# A helical minibinder against a GerMN domain

A methionine on one helix of the target lay at the centre of the binding site, with other nonpolar side chains nearby and acidic residues around the rim. The target was a GerMN domain-containing protein from Jeotgalibacillus, possibly a single domain of it, and the binder was an 89-residue miniprotein that met it with two helices. All structures and binding effects described here were model predictions, and experiments might show otherwise.

Target sequence: MSVSPERHWFEVAPQVEEVLGGMFSEYNGVTLDLDPEPTRLILNTSFSQSTQNVEESLSELIYAANQTLINLGDIPEDESYIIVVKGENEEELLRHVFNYDTGY

Starting binder: MSKREILREASIMILKALRKLGPSRSIMVKVKILFLNLMKEYVEEEIKKYKGKPSKKELRKLRRKVKKAYKKHYLPRIKKEVKELKKKQ

Predicted complex (target, then binder):
């Protein structure tokens, strides 16, 4: 309880960059938006709604990002967070809320 | 040194191996996550053996043990899993 709630996000973000940049050529970076809660992990990409099979690619991206958070991030079990995928021209393509129910 | 740093190094080793093998992105994602999870479980089980919080010296020893286990056991399994998944595509 003495650790700042923002510290784990700043510690895990470089790992998210490394994993996603290594597997997705469309990945351009991550932005953390910590206020207001819940934290938004924003994945900046070059995807668009017209990208072929974009739904599959977005699912793979969010899955890889979330698994990186779970395995490397030490995110508290009761902390809700949102992964947002933005495409070209800053268009929001998808968002998923995680740990919503664990916050009870 | 921490459990997170040990797992970060494992994650990097897995990713480097997958980039060298060059499978499709779908296979890279599946294999990366599978083996990161397996190595997380291995690290967590090894930490339990220390009876309490491991010291920095014990963590450095664990780090070396994890790297050895990766090269001897997990890397060959990564190669096999990639091969098997390519057969299904």
């Amino acid at each position: 309880m003495s650790v700042s709630p923002e510290r784990h996000w700043f510690e895990v973000a470089p790992q998210v960059e490394e994993v996603l940049g290594g597997m997705f050529s469309e990945y351009n970076g991550v932005t953390l938006d910590l206020d207001p809660e819940p934290t938004r992990l924003i994945l900046n990409t070059s995807f668009s709604q017209s990208t072929q099979n974009v739904e599959e690619s977005l699912s793979e991206l969010i899955y890889a990002a979330n698994q990186t958070l779970i395995n490397l991030g030490d995110i508290p079990e009761d902390e809700s967070y949102i992964i947002v995928v933005k495409g070209e021209n800053e268009e929001e393509l998808l968002r998923h809320v995680f740990n919503y129910d664990t916050g009870y | 040194m921490s459990k997170r740093e040990i797992l970060r190094e494992a994650s990097i080793m897995i990713l480097k191996a997958l980039r060298k093998l060059g499978p499709s992105r779908s296979i890279m994602v599946k294999v990366k996550i599978l083996f990161l999870n397996l190595m997380k479980e291995y690290v967590e089980e090894e930490i339990k053996k220390y009876k309490g919080k491991p010291s920095k010296k014990e963590l450095r020893k664990l780090r070396r043990k994890v790297k050895k286990a990766y090269k001897k056991h997990y890397l060959p399994r990564i190669k096999k899993e990639v091969k098997e998944l390519k057969k299904k595509q």

The central methionine, target M23, was contacted by L15 on the binder's first helix and by M28, V29 and K32 on its second. Each step introduced mutations into the parent sequence, meaning the best binder up to that point, and was judged against it.

## The second helix against target Y63

The first step was V29I, at a valine that rested against target M23, F24 and Y63. The variant ranked lower than the parent sequence. The model could not place it reliably, so the contacts did not explain the cost of an extra methyl group in this background.

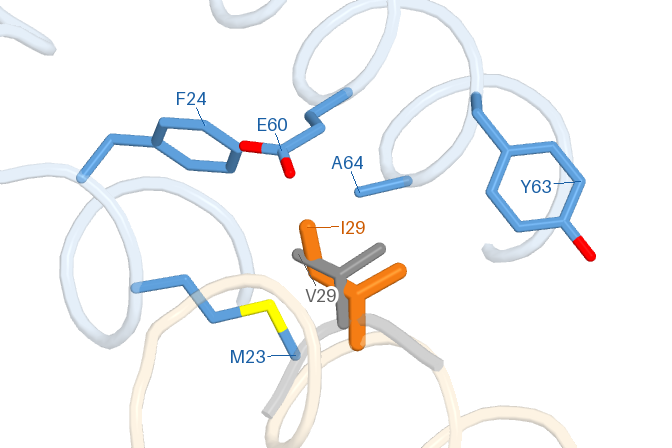
V29I near target M23, F24 and Y63, with the old side chain in gray, the new one in orange and target residues in blue. Throughout, dashed lines are the polar contacts of just the one model drawn; the text follows the consensus of the predictions, so the two can differ.

One turn along, I33L altered an isoleucine lying against target Y63 and Q67. Predicted binding was far worse, and no dependable pose emerged. Since the two side chains are isomers, the loss probably reflected shape, with isoleucine's branch near the backbone fitting this surface better.

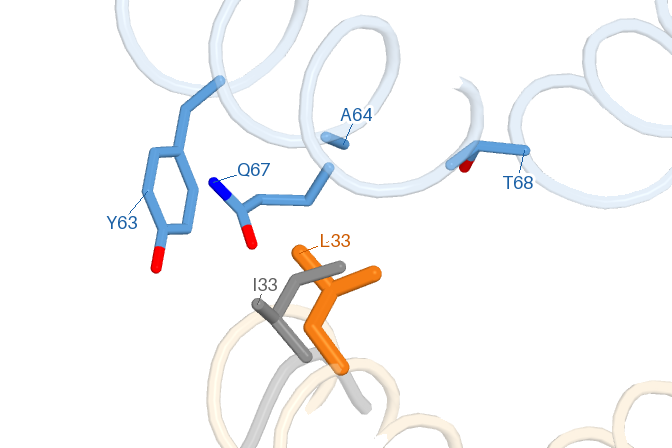
I33L beside target Y63, A64, Q67 and T68.

## The first helix and the edges of the site

Binder S11 only grazed target V19 and L72 before the mutation S11M. By the model, the variant was far less likely to bind. Its placement was uncertain, but a long methionine may have lacked room where serine fitted.

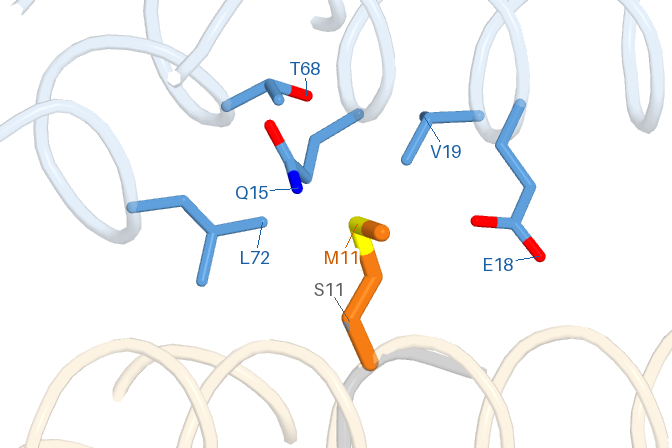
S11M laid onto the parent pose, near target V19, T68 and L72.

The next step combined R4Y/M28V/K40N. Binder R4 had formed salt bridges with target E11 and D74 and hydrogen bonds to the backbone of L72 and G73. Binder M28 had touched target M23, while binder K40 had met target N71 and the backbone of I70. The combination ranked far lower and gave no reliable complex. Lost charges and reduced nonpolar contact were both plausible causes, and no single mutation could be blamed.

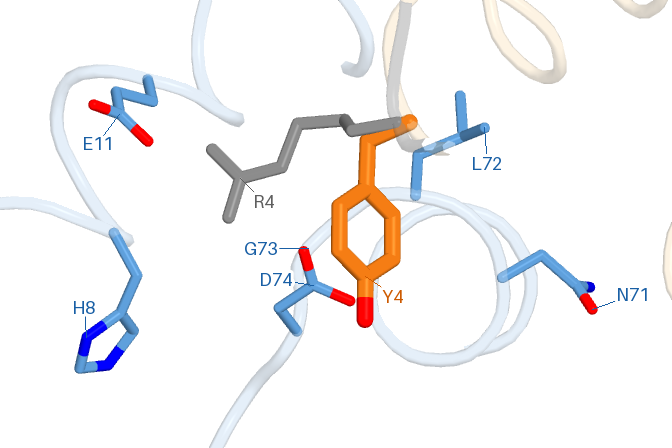
R4Y laid onto the parent pose, near target E11, L72, G73 and D74.

R4K then changed only the arginine that paired with target E11 and D74. This variant was predicted to bind better and became the parent sequence. Lysine kept both salt bridges and lay against target D74, although the backbone hydrogen bonds disappeared. Positive charge therefore seemed to be what this acidic patch chiefly required.

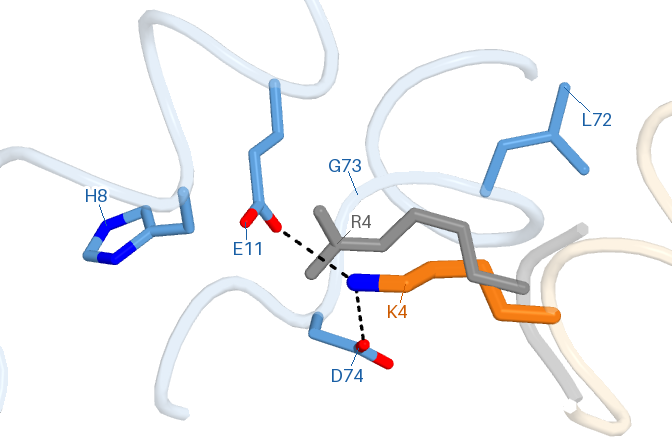
R4K beside target E11 and D74.

At the other end of the helix, R19V replaced an arginine that now made only glancing contact with target G22. It ranked far lower, with no settled pose. So faint a contact hardly explained the result, although valine's poor helix propensity may have contributed.

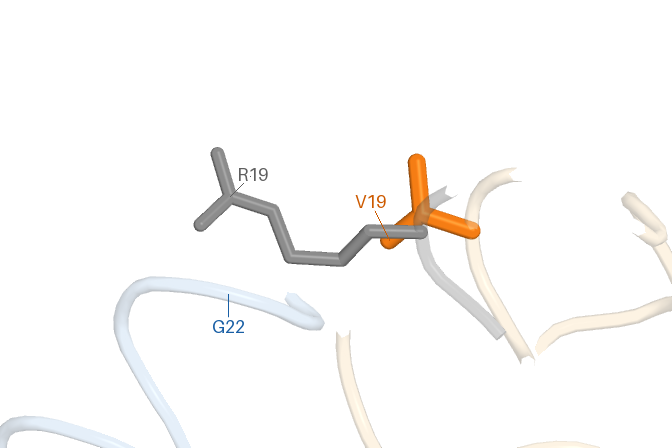
R19V beside target G22.

S11M was tried again with K4 in place, the serine still just brushing target V19 and L72. Once more, binding was predicted to be far worse and the binder could not be placed with confidence. The repetition strengthened the inference that space here was limited.

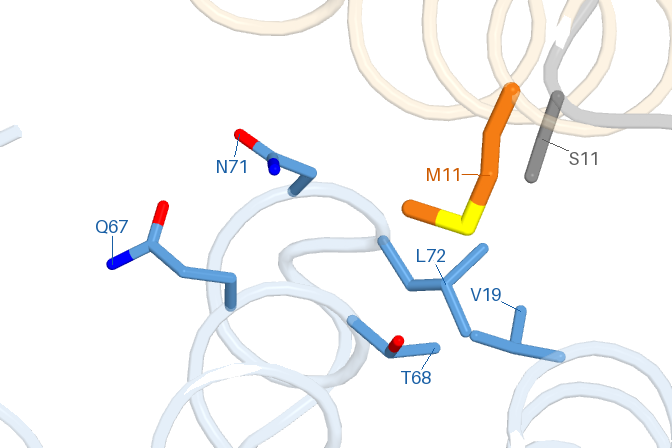
S11M near target V19, T68, N71 and L72.

## Around target M23 and F24

In L15Y/R25K/M28F, the leucine had covered target E18, G22 and M23, and the methionine had also touched target M23. The arginine had lain against target F24, paired with E26 and E60, and hydrogen-bonded to S57. The variant was far less likely to bind, by the model, and its pose was unresolved. The aromatic rings may have crowded target M23, or lysine may have failed to reproduce arginine's polar network.

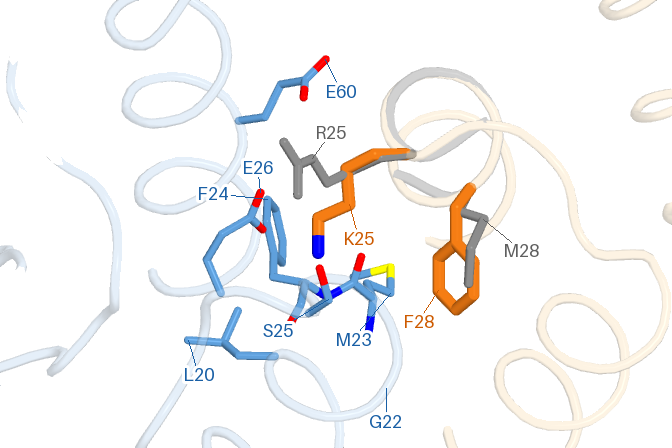
R25K and M28F laid onto the parent pose, near target M23, F24, E26 and E60.

I12L exchanged an isoleucine that leaned on target E18. It ranked higher and was carried forward alongside K4. Leucine made no persistent target contact in this variant, so the contacts did not account for the gain. Its greater preference for helices was one possible reason.

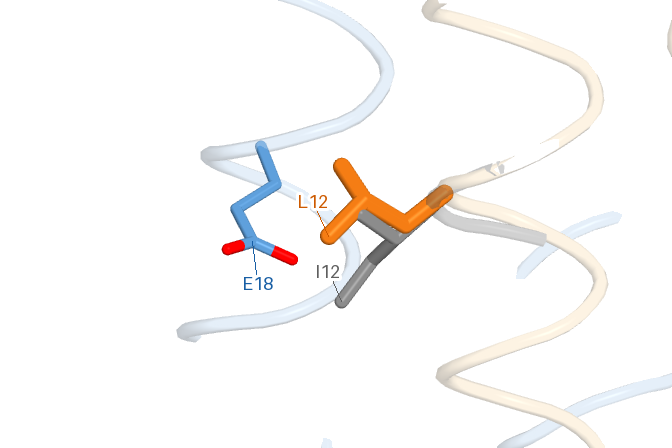
I12L beside target E18.

With V29M, the mutation fell on a valine then touching target M23 and F24. The model predicted far worse binding and found no trustworthy pose. A long, flexible side chain may have suited this space less well than a compact, branched one.

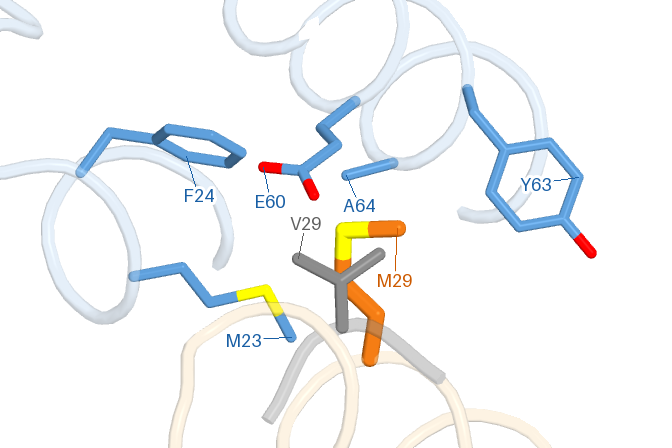
V29M near target M23, F24, E60 and Y63.

## The nonpolar face of the first helix

Binder L7, changed by L7F, had been barely within reach of target N71 and L72. The variant ranked far below the parent sequence. No convincing complex was obtained, but the ring may have been too bulky, a reminder that light contact need not imply spare room.

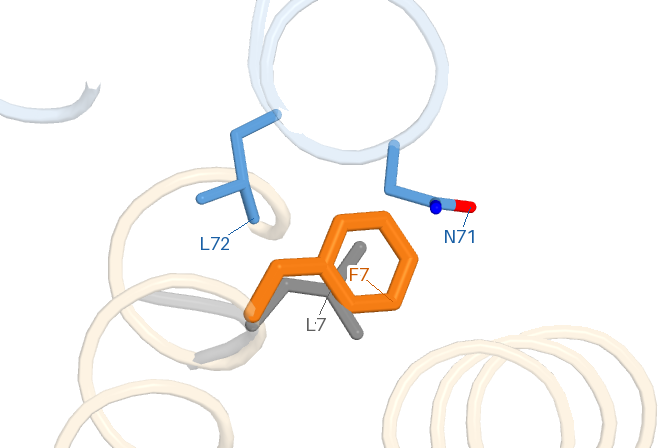
L7F laid onto the parent pose, beside target N71 and L72.

L15R put a charged side chain where leucine had covered target G22 and M23. By the model, binding became far less likely, and the pose was uncertain. Glycine leaves the target backbone open to close packing, and a charge buried there would probably have lost its water without gaining a good partner.

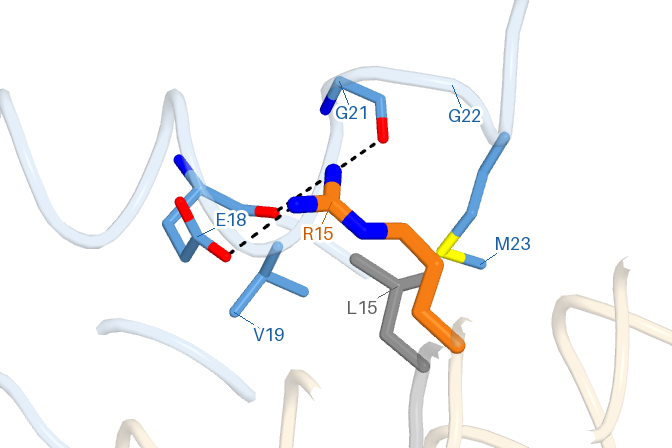
L15R near target E18, G22 and M23.

L15K replaced the same leucine, over target G22 and M23, with lysine. It too ranked far lower and lacked a reliable pose. Together, these results suggested a need for nonpolar contact, despite the nearby acid of target E18.

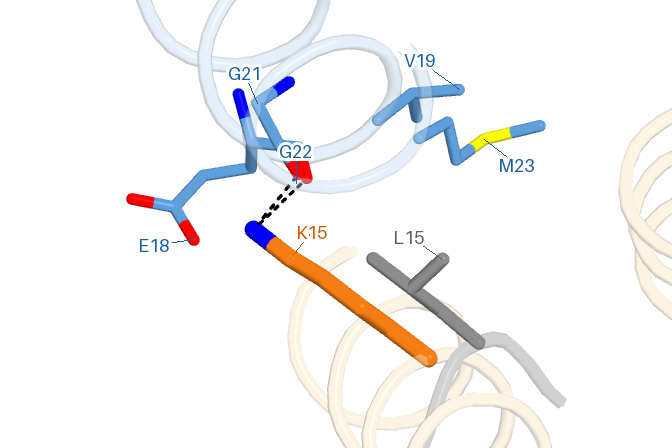
L15K near target E18, G22 and M23.

## Along the second helix

R25L removed the arginine that linked target F24, E26, S57 and E60. This variant was predicted to bind far worse. Although its position could not be established, leucine could supply neither salt bridges nor a side-chain hydrogen bond, which probably explained the loss.

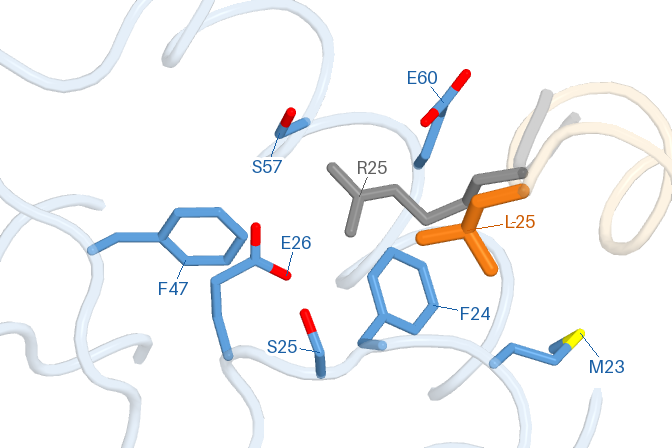
R25L laid onto the parent pose, near target F24, E26, S57 and E60.

At the opposite end of this helix's contact face, K40N shortened a lysine resting on target N71. On its own, the mutation ranked far lower and left the complex ill defined. Asparagine may have lacked the reach, or it may have weakened the helix.

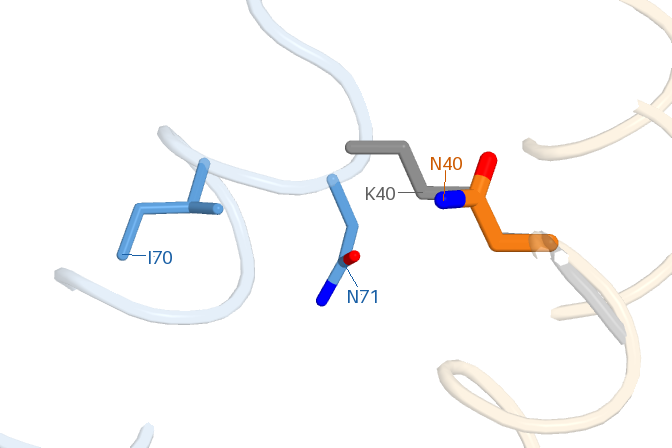
K40N laid onto the parent pose, beside target I70 and N71.

M28A trimmed the binder methionine that lay against target M23. The model judged the variant far less likely to bind and gave it no firm placement. Alanine was presumably too short to preserve that nonpolar contact.

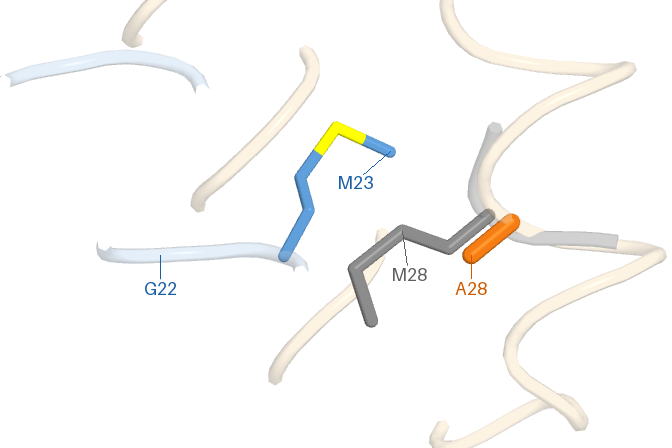
M28A beside target G22 and M23.

K32F substituted an aromatic ring for a lysine that also touched target M23. Predicted binding improved, and F32 joined the parent sequence. The ring kept contact with target M23 and reached V19 as well, probably covering this nonpolar patch without the cost of burying a charge.

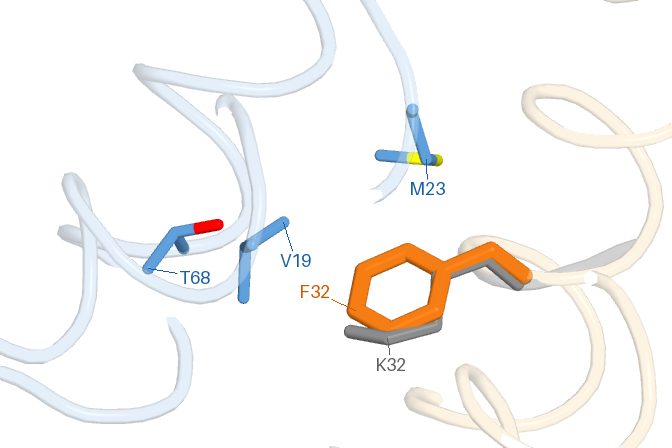
K32F near target V19, M23 and T68.

R8N/V29I/K53E followed. Binder R8 had touched target Q15 and paired with E18, binder V29 had met target M23 and F24, and binder K53, in a loop, had no lasting target contact. The combination ranked higher, and all three mutations were retained. Binder N8 kept target Q15 but lost the salt bridge, binder I29 lay against target F24, E60 and Y63, and binder E53 stayed off the interface. Because V29I alone had ranked lower in the starting sequence, its effect may have depended on context, or the accompanying mutations may have outweighed it.

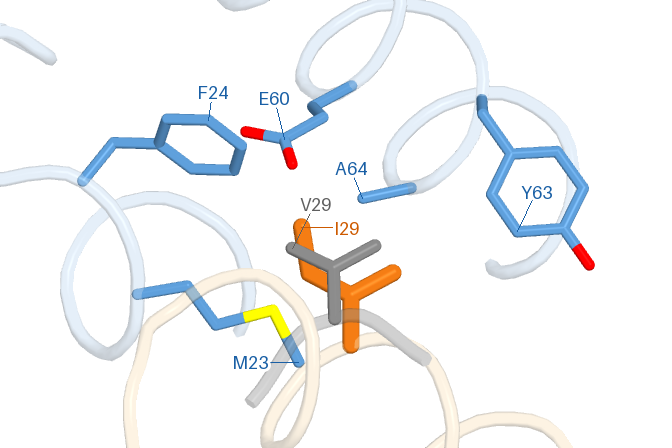
V29I near target M23, F24, E60 and Y63.

I33R altered an isoleucine that at this point contacted target Q67. The variant was predicted to bind far worse, even though arginine lay against target Y63 and Q67 and hydrogen-bonded to both. Those bonds may not have repaid the cost of partly burying a charge and losing isoleucine's fit.

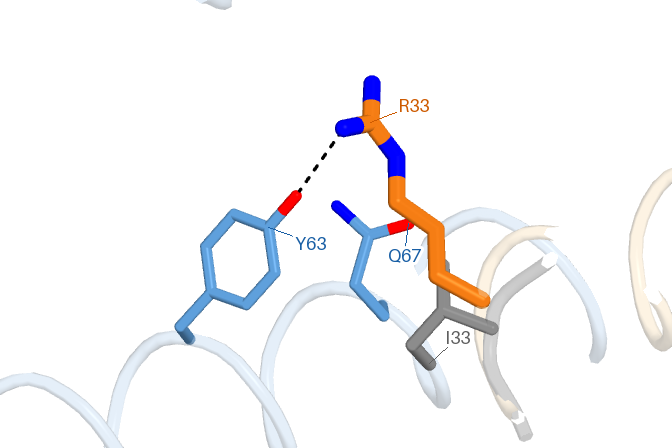
I33R beside target Y63 and Q67.

## The interface as a whole

The best design carried R4K/R8N/I12L/V29I/K32F/K53E. It ranked far higher than the starting binder, and its interface was predicted with confidence.

Final binder: MSKKEILNEASLMILKALRKLGPSRSIMIKVFILFLNLMKEYVEEEIKKYKGEPSKKELRKLRRKVKKAYKKHYLPRIKKEVKELKKKQ

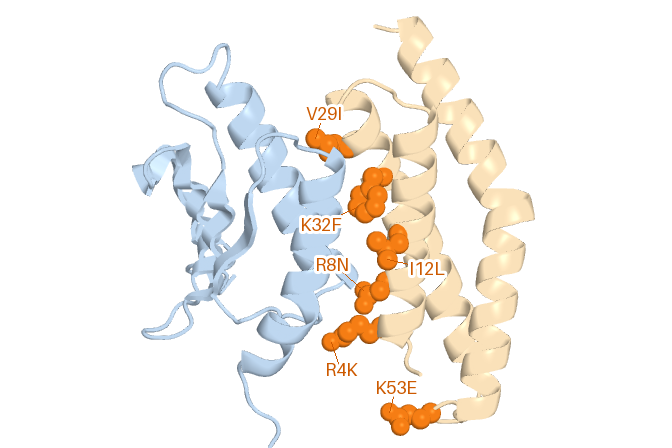
The final complex, with the target in pale blue, the binder in pale orange and the side chains that differ from the start as orange spheres.

The predictions favored a nonpolar cover over target V19, G22 and M23, built from leucine at binder position 15, methionine at 28 and phenylalanine at 32. Beside it, they favored side chains branched near the backbone: isoleucine at 33 and, depending on background, valine or isoleucine at 29. Binder L36 contacted target N71 and L72 but was never varied. At the rim, the preferred binder had K4 against target E11 and D74, R25 against target E26, S57 and E60, and L12 near target E18, and it kept its long R19 and K40 side chains.

The changes to avoid, by the model, were added bulk at binder positions 7 and 11, positive charge at 15 or 33, methionine at 29, leucine at 33, and the shorter replacements tried at 19, 25, 28 and 40.